Interviewer: The target is a DUF1428 domain-containing protein from Pseudomonadota, with this sequence: MLALPESRGDEPMYIAGFVIPVPAEKLEAYRRWAERGALLFREYGCIEIVESWEDNVPDGQLTDFRRAVAAKPGEKIVFSWQVWPDRATCDAAETRLRDDDRFDIPADIPFDPRRLILGCFSPIVVMGRTTAEPLDP

The starting minibinder is: MWVYFHPMFMSRLARLAARRGDRRLIRLARRLERAYAEGKFGDEMSDILEEIARELAREIERDDGEDREELKEFYKSARFYAKVFRKLGER

Backbone model:
Amino acid sequence: MLALPESRGDEPMYIAGFVIPVPAEKLEAYRRWAERGALLFREYGCIEIVESWEDNVPDGQLTDFRRAVAAKPGEKIVFSWQVWPDRATCDAAETRLRDDDRFDIPADIPFDPRRLILGCFSPIVVMGRTTAEPLDP
Amino acid sequence: MWVYFHPMFMSRLARLAARRGDRRLIRLARRLERAYAEGKFGDEMSDILEEIARELAREIERDDGEDREELKEFYKSARFYAKVFRKLGER
């Protein structure tokens, strides 16, 4: 309840979040694939992209990250997110990517897309973030 | 990475179909959602998206400009996602 009357998240920001199970031996293939995509999204105005690899992802009693994506033995969890200055910029980036001839779907995707979790979120509490603006690579 | 298919497309398509009162597009949107939920990431998703694109093309031909640009954007996305799932089905 601390943030209800004073929300730092009143400013327009928009988050895309992802949970992906990736075979442990494909870490480098995933990194390269993610880097190519990130370069395009940064060009489209994405403020921040974090791709993070499992360090300690515990099993839960009812649910957990692993169950959420039906992770198989030998797979690691990637927890990733993108910070956009607003929803409109994020939505436009989808269109720009769709129309970008530099984007290609690799035959050797380093994960099973059927077990990817994806969502978009409006921040309701923001603390410690810098001012939203496009980054210049 | 997250660009192979954005689930927001499905909710946006469903809202468009409802707003336009296009019963075929409504049924196609429901089929797409079901196939996605069932993990049919390949030819089935692609086939449904191609049918969606064809129905959108019909809507574009009949629209006198109110929604034409919006319909064109949905059409382009449906075609793009159909190609994405076709390639995934080749795996």

Designer: All structures and outcomes here are computed predictions, with no binding measurements behind them.

Interviewer: The first mutant changes the binder's lysine 76 to tryptophan and valine 84 to tyrosine, both in helix 4. What happens?

Designer: Lys76 lies against the target's like-charged Arg98, and Val84 against its Ile105. The mutant ranks far lower than the starting design and has no reliable pose. The bulky rings may not fit, though neither can be blamed alone.

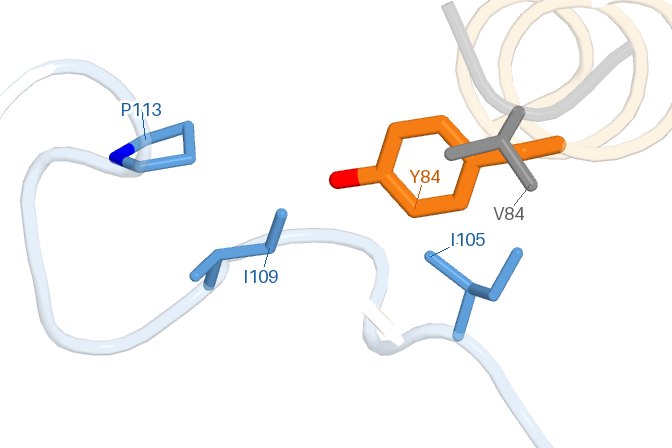
Valine 84 to tyrosine near target Ile105, Ile109 and Pro113, with the old side chain gray, the new one orange and the target's residues blue. Dashes in these pictures mark polar contacts in a single prediction; some don't hold up in repeat predictions, and the text doesn't count them.

Interviewer: What about lysine 87 to isoleucine, in the same helix?

Designer: Lys87 forms a salt bridge with target Asp104 and touches Ile105. The predicted effect is negative, and the pose is uncertain. Losing the charge pair is a plausible cause.

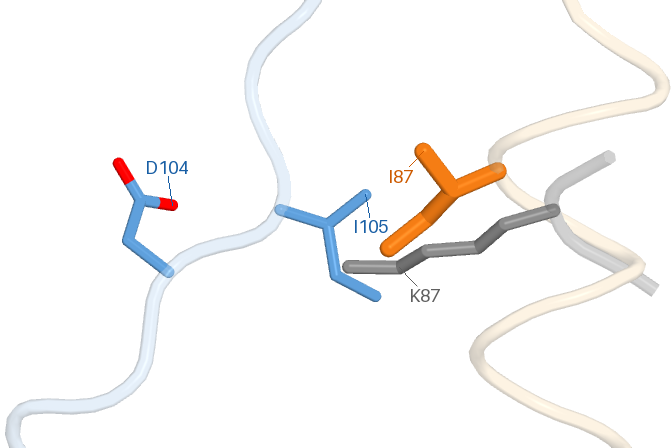
Lysine 87 to isoleucine, beside target Asp104 and Ile105.

Interviewer: And serine 77 to glutamate?

Designer: Ser77, also in helix 4, hydrogen-bonds to target Arg98. This mutant ranks far lower, without a dependable pose. Glutamate could pair with arginine in principle, but may be too long for this spot.

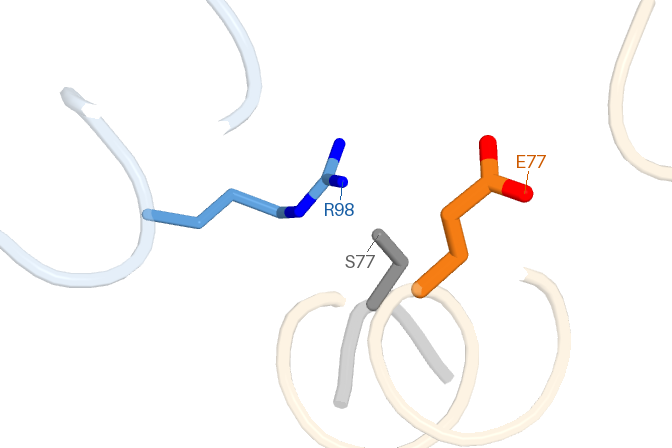
Serine 77 to glutamate, beside target Arg98.

Interviewer: In helix 1, how does arginine 12 to tyrosine fare?

Designer: Arg12 makes a salt bridge with target Glu94. The ranking is essentially unchanged, so the starting design remains the parent. Tyrosine touches and hydrogen-bonds to target Arg87 and Asp91, while binder Ser77 picks up Glu94, apparently an even trade.

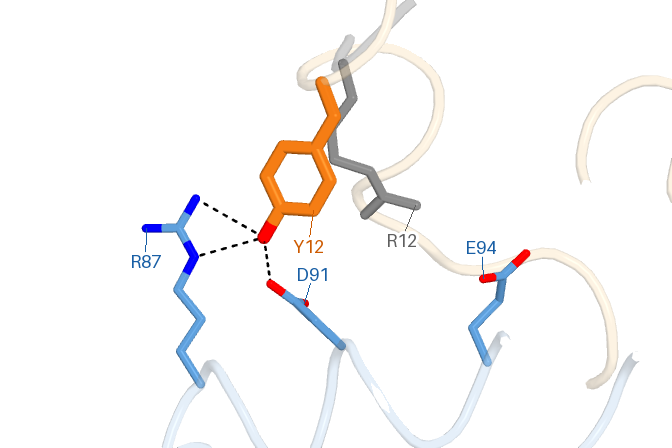
Arginine 12 to tyrosine, with target Arg87, Asp91 and Glu94.

Interviewer: And arginine 91 to isoleucine, at the binder's tail?

Designer: Arg91 only grazes target Pro106, Ala107 and Ile109. The predicted effect is neutral, and the parent stays. Isoleucine merely brushes the same loop, so probably neither contributes much in this pose.

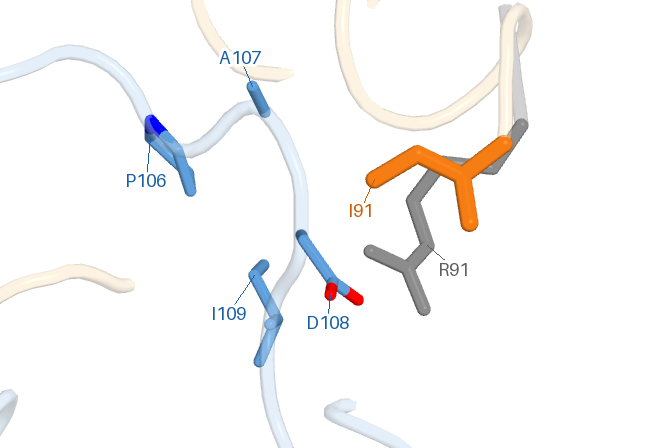
Arginine 91 to isoleucine, near target Pro106 through Ile109.

Interviewer: What comes of methionine 1 to arginine with phenylalanine 80 to asparagine?

Designer: Met1 rests on target Trp33 and Gly37, and Phe80, in helix 4, on target Arg98 and Phe103. The pair ranks far lower. No trustworthy pose emerges, perhaps because both substitutions replace hydrophobic contacts with polar groups.

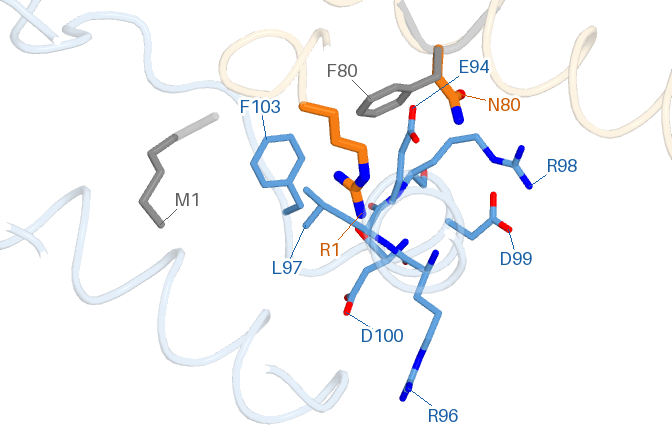
Methionine 1 to arginine and phenylalanine 80 to asparagine, overlaid on the parent's pose near target Leu97, Arg98 and Phe103.

Interviewer: How about tyrosine 36 to phenylalanine with serine 77 to threonine?

Designer: Tyr36, in helix 2, has no lasting target contact, while Ser77 bonds to target Arg98. This mutant ranks higher and becomes the parent. The pose shifts: Phe36 meets target Pro113 and Arg114, binder Ala37 gains a backbone hydrogen bond with Arg114, and Thr77 keeps the Arg98 bond. Binder Arg12 and Tyr81 lose their links to target Glu94. Shedding the hydroxyl may let the ring settle against the loop, but either substitution could be responsible.

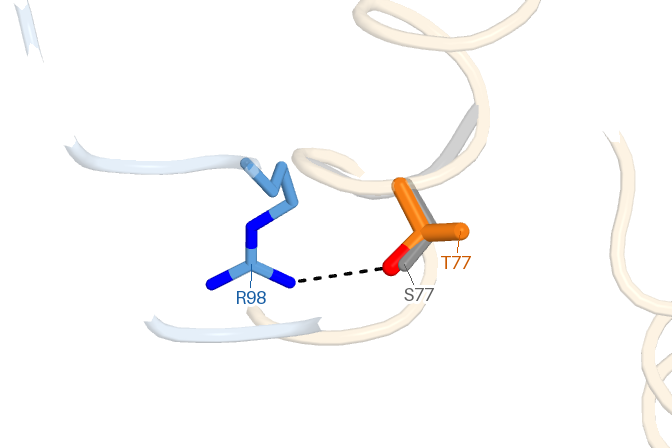
Serine 77 to threonine beside target Arg98, with the old binder overlaid on the new pose.

Interviewer: What does tyrosine 4 to proline do in the binder's opening loop?

Designer: Tyr4 touches target Trp33, Ile109, Phe111 and Pro113. The predicted effect is positive, and proline is carried forward. It keeps those contacts except Pro113, and binder Trp2 gains a backbone hydrogen bond with target Trp33. The compact, rigid ring may help seat the loop.

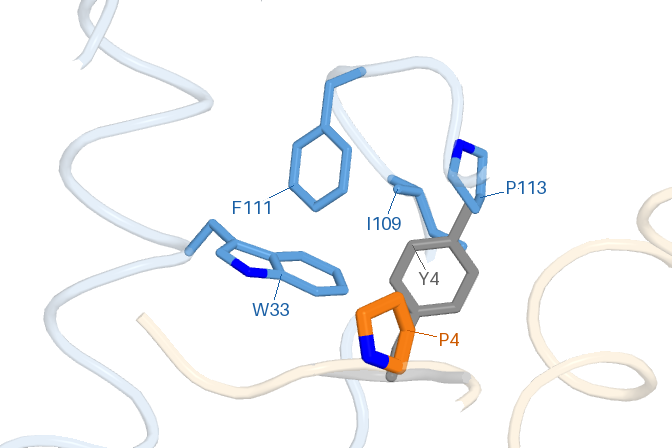
Tyrosine 4 to proline, among target Trp33, Ile109, Phe111 and Pro113.

Interviewer: And phenylalanine 36 to glutamate?

Designer: Phe36 leans on target Pro113 and Arg114. The mutant ranks far lower than the new parent. Glutamate finds no stable partner, and the backbone bonds made by binder Trp2 and Ala37 disappear. Despite its arginine, this patch seems to prefer a nonpolar ring.

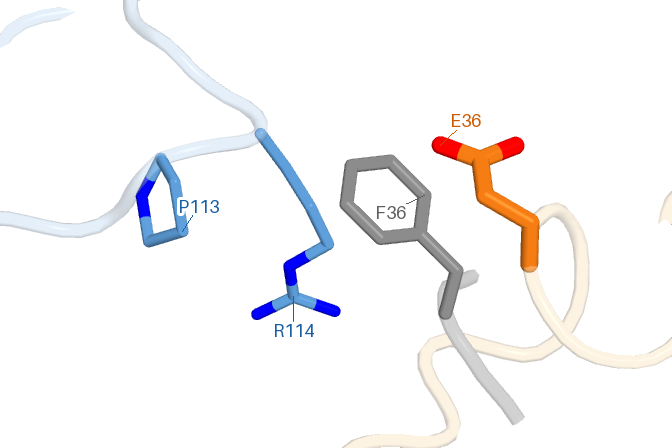
Phenylalanine 36 to glutamate, near target Pro113 and Arg114.

Interviewer: What about phenylalanine 36 to lysine, with phenylalanine 41 to leucine in the following loop?

Designer: Both binder rings contact target Pro113 and Arg114. The predicted effect is strongly negative. Leu41 still reaches both, but Lys36 makes no lasting contact, the pose shifts, and binder Trp2 and Pro4 lose interactions with target Trp33. The rings may help orient the whole binder.

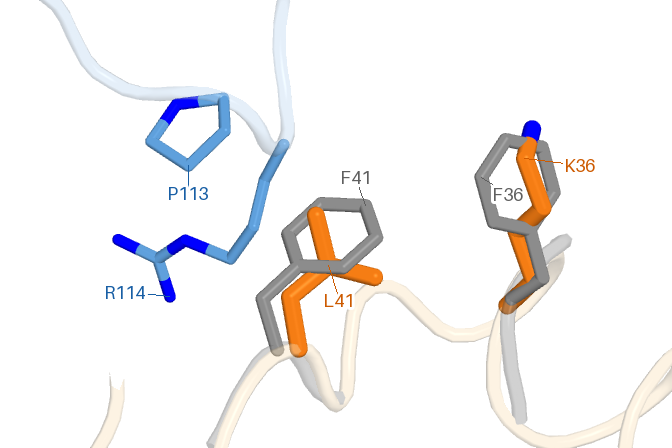
Phenylalanine 36 to lysine and phenylalanine 41 to leucine near target Pro113 and Arg114, with the old binder overlaid on the new pose.

Interviewer: And phenylalanine 41 to isoleucine alone?

Designer: That replaces just one ring on target Pro113 and Arg114, and it ranks lower. Isoleucine touches both, but binder Phe36 loses Pro113, and Leu88 and Arg91 lose target Asp108. A flat ring probably supports the surrounding fit better.

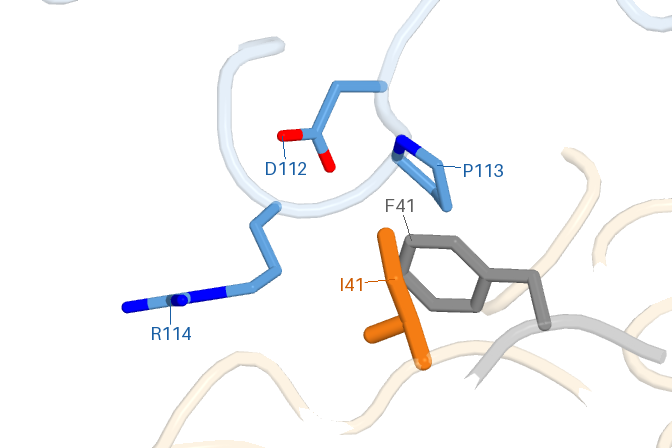
Phenylalanine 41 to isoleucine, with target Asp112, Pro113 and Arg114.

Interviewer: Back in helix 4, what follows from phenylalanine 80 to aspartate with leucine 88 to tryptophan?

Designer: Phe80 covers target Arg98, Phe103 and Ile105, and Leu88 meets target Asp108 and Ile109. The mutant ranks far lower and cannot be placed reliably. Lost hydrophobic contact at 80, crowding at 88, or both could explain it.

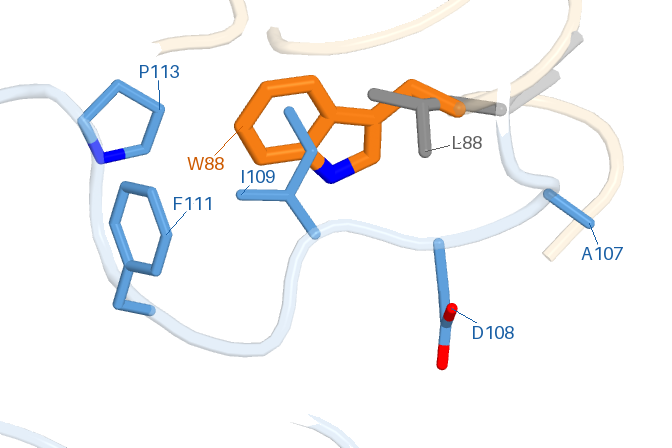
Leucine 88 to tryptophan, overlaid on the parent's pose near target Asp108, Ile109 and Phe111.

Interviewer: How do proline 4 to isoleucine and glutamate 73 to asparagine fare together?

Designer: Pro4 touches target Trp33, Ile109 and Phe111, while Glu73, in helix 4, forms a salt bridge with target Arg98. The predicted effect is negative. Ile4 misses Phe111, and Asn73 hydrogen-bonds to Arg98 without the charge pairing. A looser loop or the missing salt bridge may be the cost.

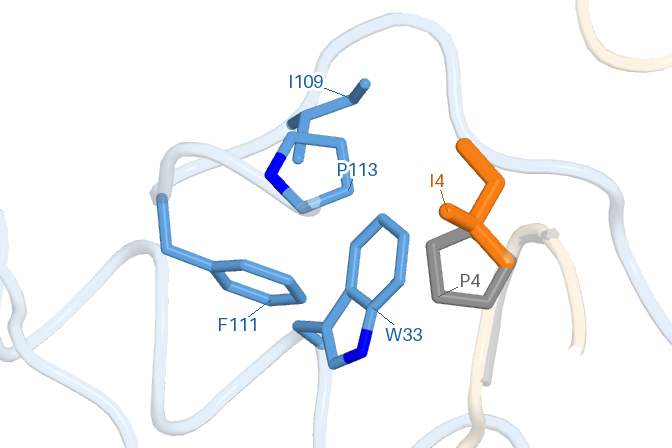
Proline 4 to isoleucine, among target Trp33, Ile109, Phe111 and Pro113.

Interviewer: What does arginine 91 to isoleucine do in this parent?

Designer: Arg91 now rests against target Ala107 and Asp108. This time the substitution ranks lower. Isoleucine keeps only Ala107, binder Leu88 also loses Asp108, and Phe36 loses target Pro113. The long side chain seems to matter once the tail lies against the target.

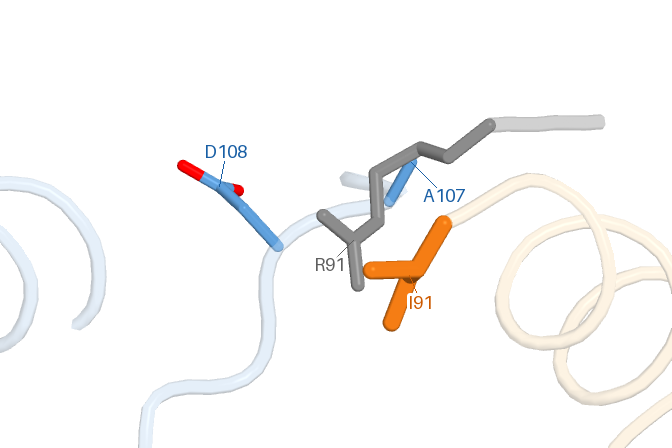
Arginine 91 to isoleucine, beside target Ala107 and Asp108.

Interviewer: And tryptophan 2 to phenylalanine?

Designer: Trp2 nestles among the target's Trp33, Phe41, Leu97, Phe103 and Pro106. The predicted effect is strongly negative. Phenylalanine keeps the backbone bond and most neighbors, trading Pro106 for Gly37. The smaller ring may fill the pocket less well, but the contacts hardly explain so large a drop.

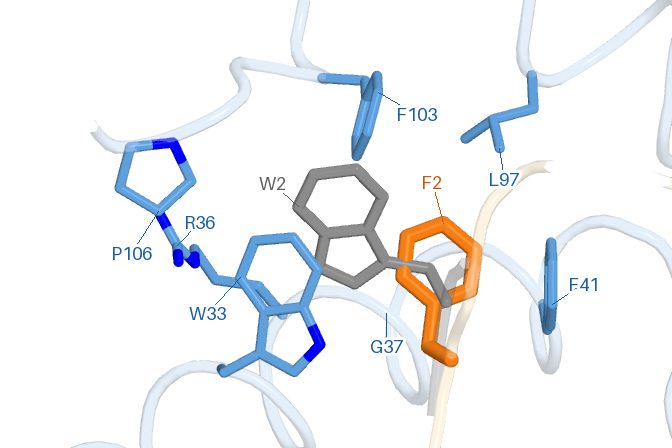
Tryptophan 2 to phenylalanine, among target Trp33, Phe41, Leu97, Phe103 and Pro106.

Interviewer: What about methionine 1 to glycine?

Designer: Met1 now touches target Phe18, Ile20 and Phe111, with backbone hydrogen bonds to Glu51 and Gln82. The mutant ranks higher and becomes the parent. Gly1 keeps those bonds and adds others to target Tyr30 and Ser80, while binder Val3 takes up Phe111. Without a side chain, the terminus can probably sit closer to these polar groups.

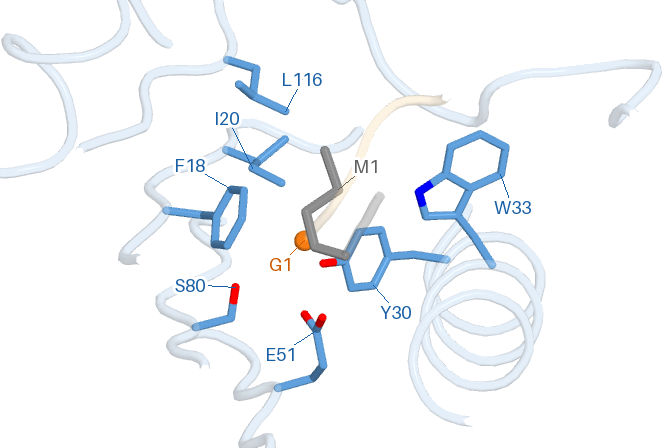
Methionine 1 to glycine, with target Phe18, Ile20, Tyr30, Glu51 and Ser80.

Interviewer: In the same loop, how does phenylalanine 5 to glutamine do?

Designer: Phe5 lies on target Ile109 and Pro113. This mutant ranks far lower. The pose moves, glutamine contacts target Glu94 instead, and Gly1 loses its bonds to target Tyr30, Ser80 and Gln82. The ring likely holds the loop in register.

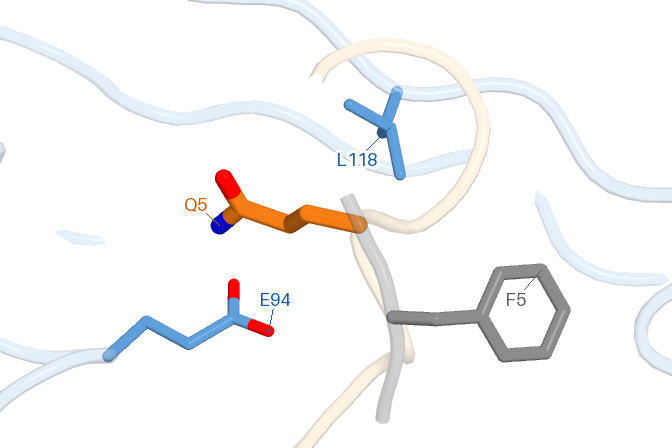
Phenylalanine 5 to glutamine near target Glu94 and Leu118, with the old binder overlaid on the new pose.

Interviewer: And tryptophan 2 to glutamine with arginine 12 to histidine?

Designer: In this parent, Trp2 contacts the target's Trp33, Arg36, Gly37, Phe41 and Phe103, and Arg12 again pairs with target Glu94. The predicted effect is strongly negative. Gln2 preserves the hydrogen bonds to Trp33 but loses Arg36 and Phe103 while gaining Leu97, and His12 has no steady partner. Losing the large ring may matter most, given the phenylalanine result, though this pair cannot show that.

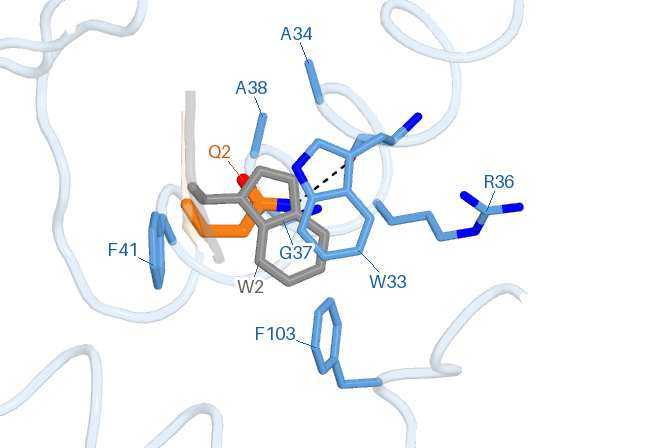
Tryptophan 2 to glutamine, among target Trp33, Arg36, Gly37, Phe41 and Phe103.

Interviewer: Which design is best overall?

Designer: It combines methionine 1 to glycine, tyrosine 4 to proline, tyrosine 36 to phenylalanine and serine 77 to threonine. It ranks far higher than the start, with a confidently predicted interface. Its sequence is: GWVPFHPMFMSRLARLAARRGDRRLIRLARRLERAFAEGKFGDEMSDILEEIARELAREIERDDGEDREELKEFYKTARFYAKVFRKLGER

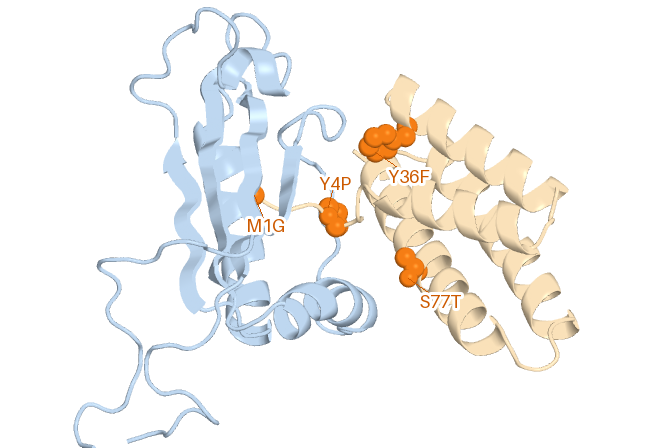
The final complex, with the target pale blue, the binder pale orange and the side chains that differ from the start as orange spheres.

Interviewer: So what does this target want from a binder?

Designer: The predictions favor a closely fitted opening loop: glycine at 1 for backbone hydrogen bonds, tryptophan at 2 in the aromatic pocket by target Trp33, compact proline at 4, and phenylalanine at 5 on target Ile109 and Pro113. They also favor phenylalanines at binder positions 36 and 41, against target Pro113 and Arg114.

Along helix 4, the preferred arrangement surrounds target Arg98 with glutamate at 73, a small hydroxyl side chain at 77 and phenylalanine at 80. Binder Val84, Lys87, Leu88 and Arg91 follow the target loop from Ile105 to Ile109. Evidence for 73, 80, 84 and 88 is less direct, since they change only in paired substitutions.

The predictions argue against charge at 36, glutamate at 77, isoleucine at 87 or 91, and smaller or polar replacements for the rings at 2, 5 and 41. Extra bulk along helix 4 also looks unfavorable.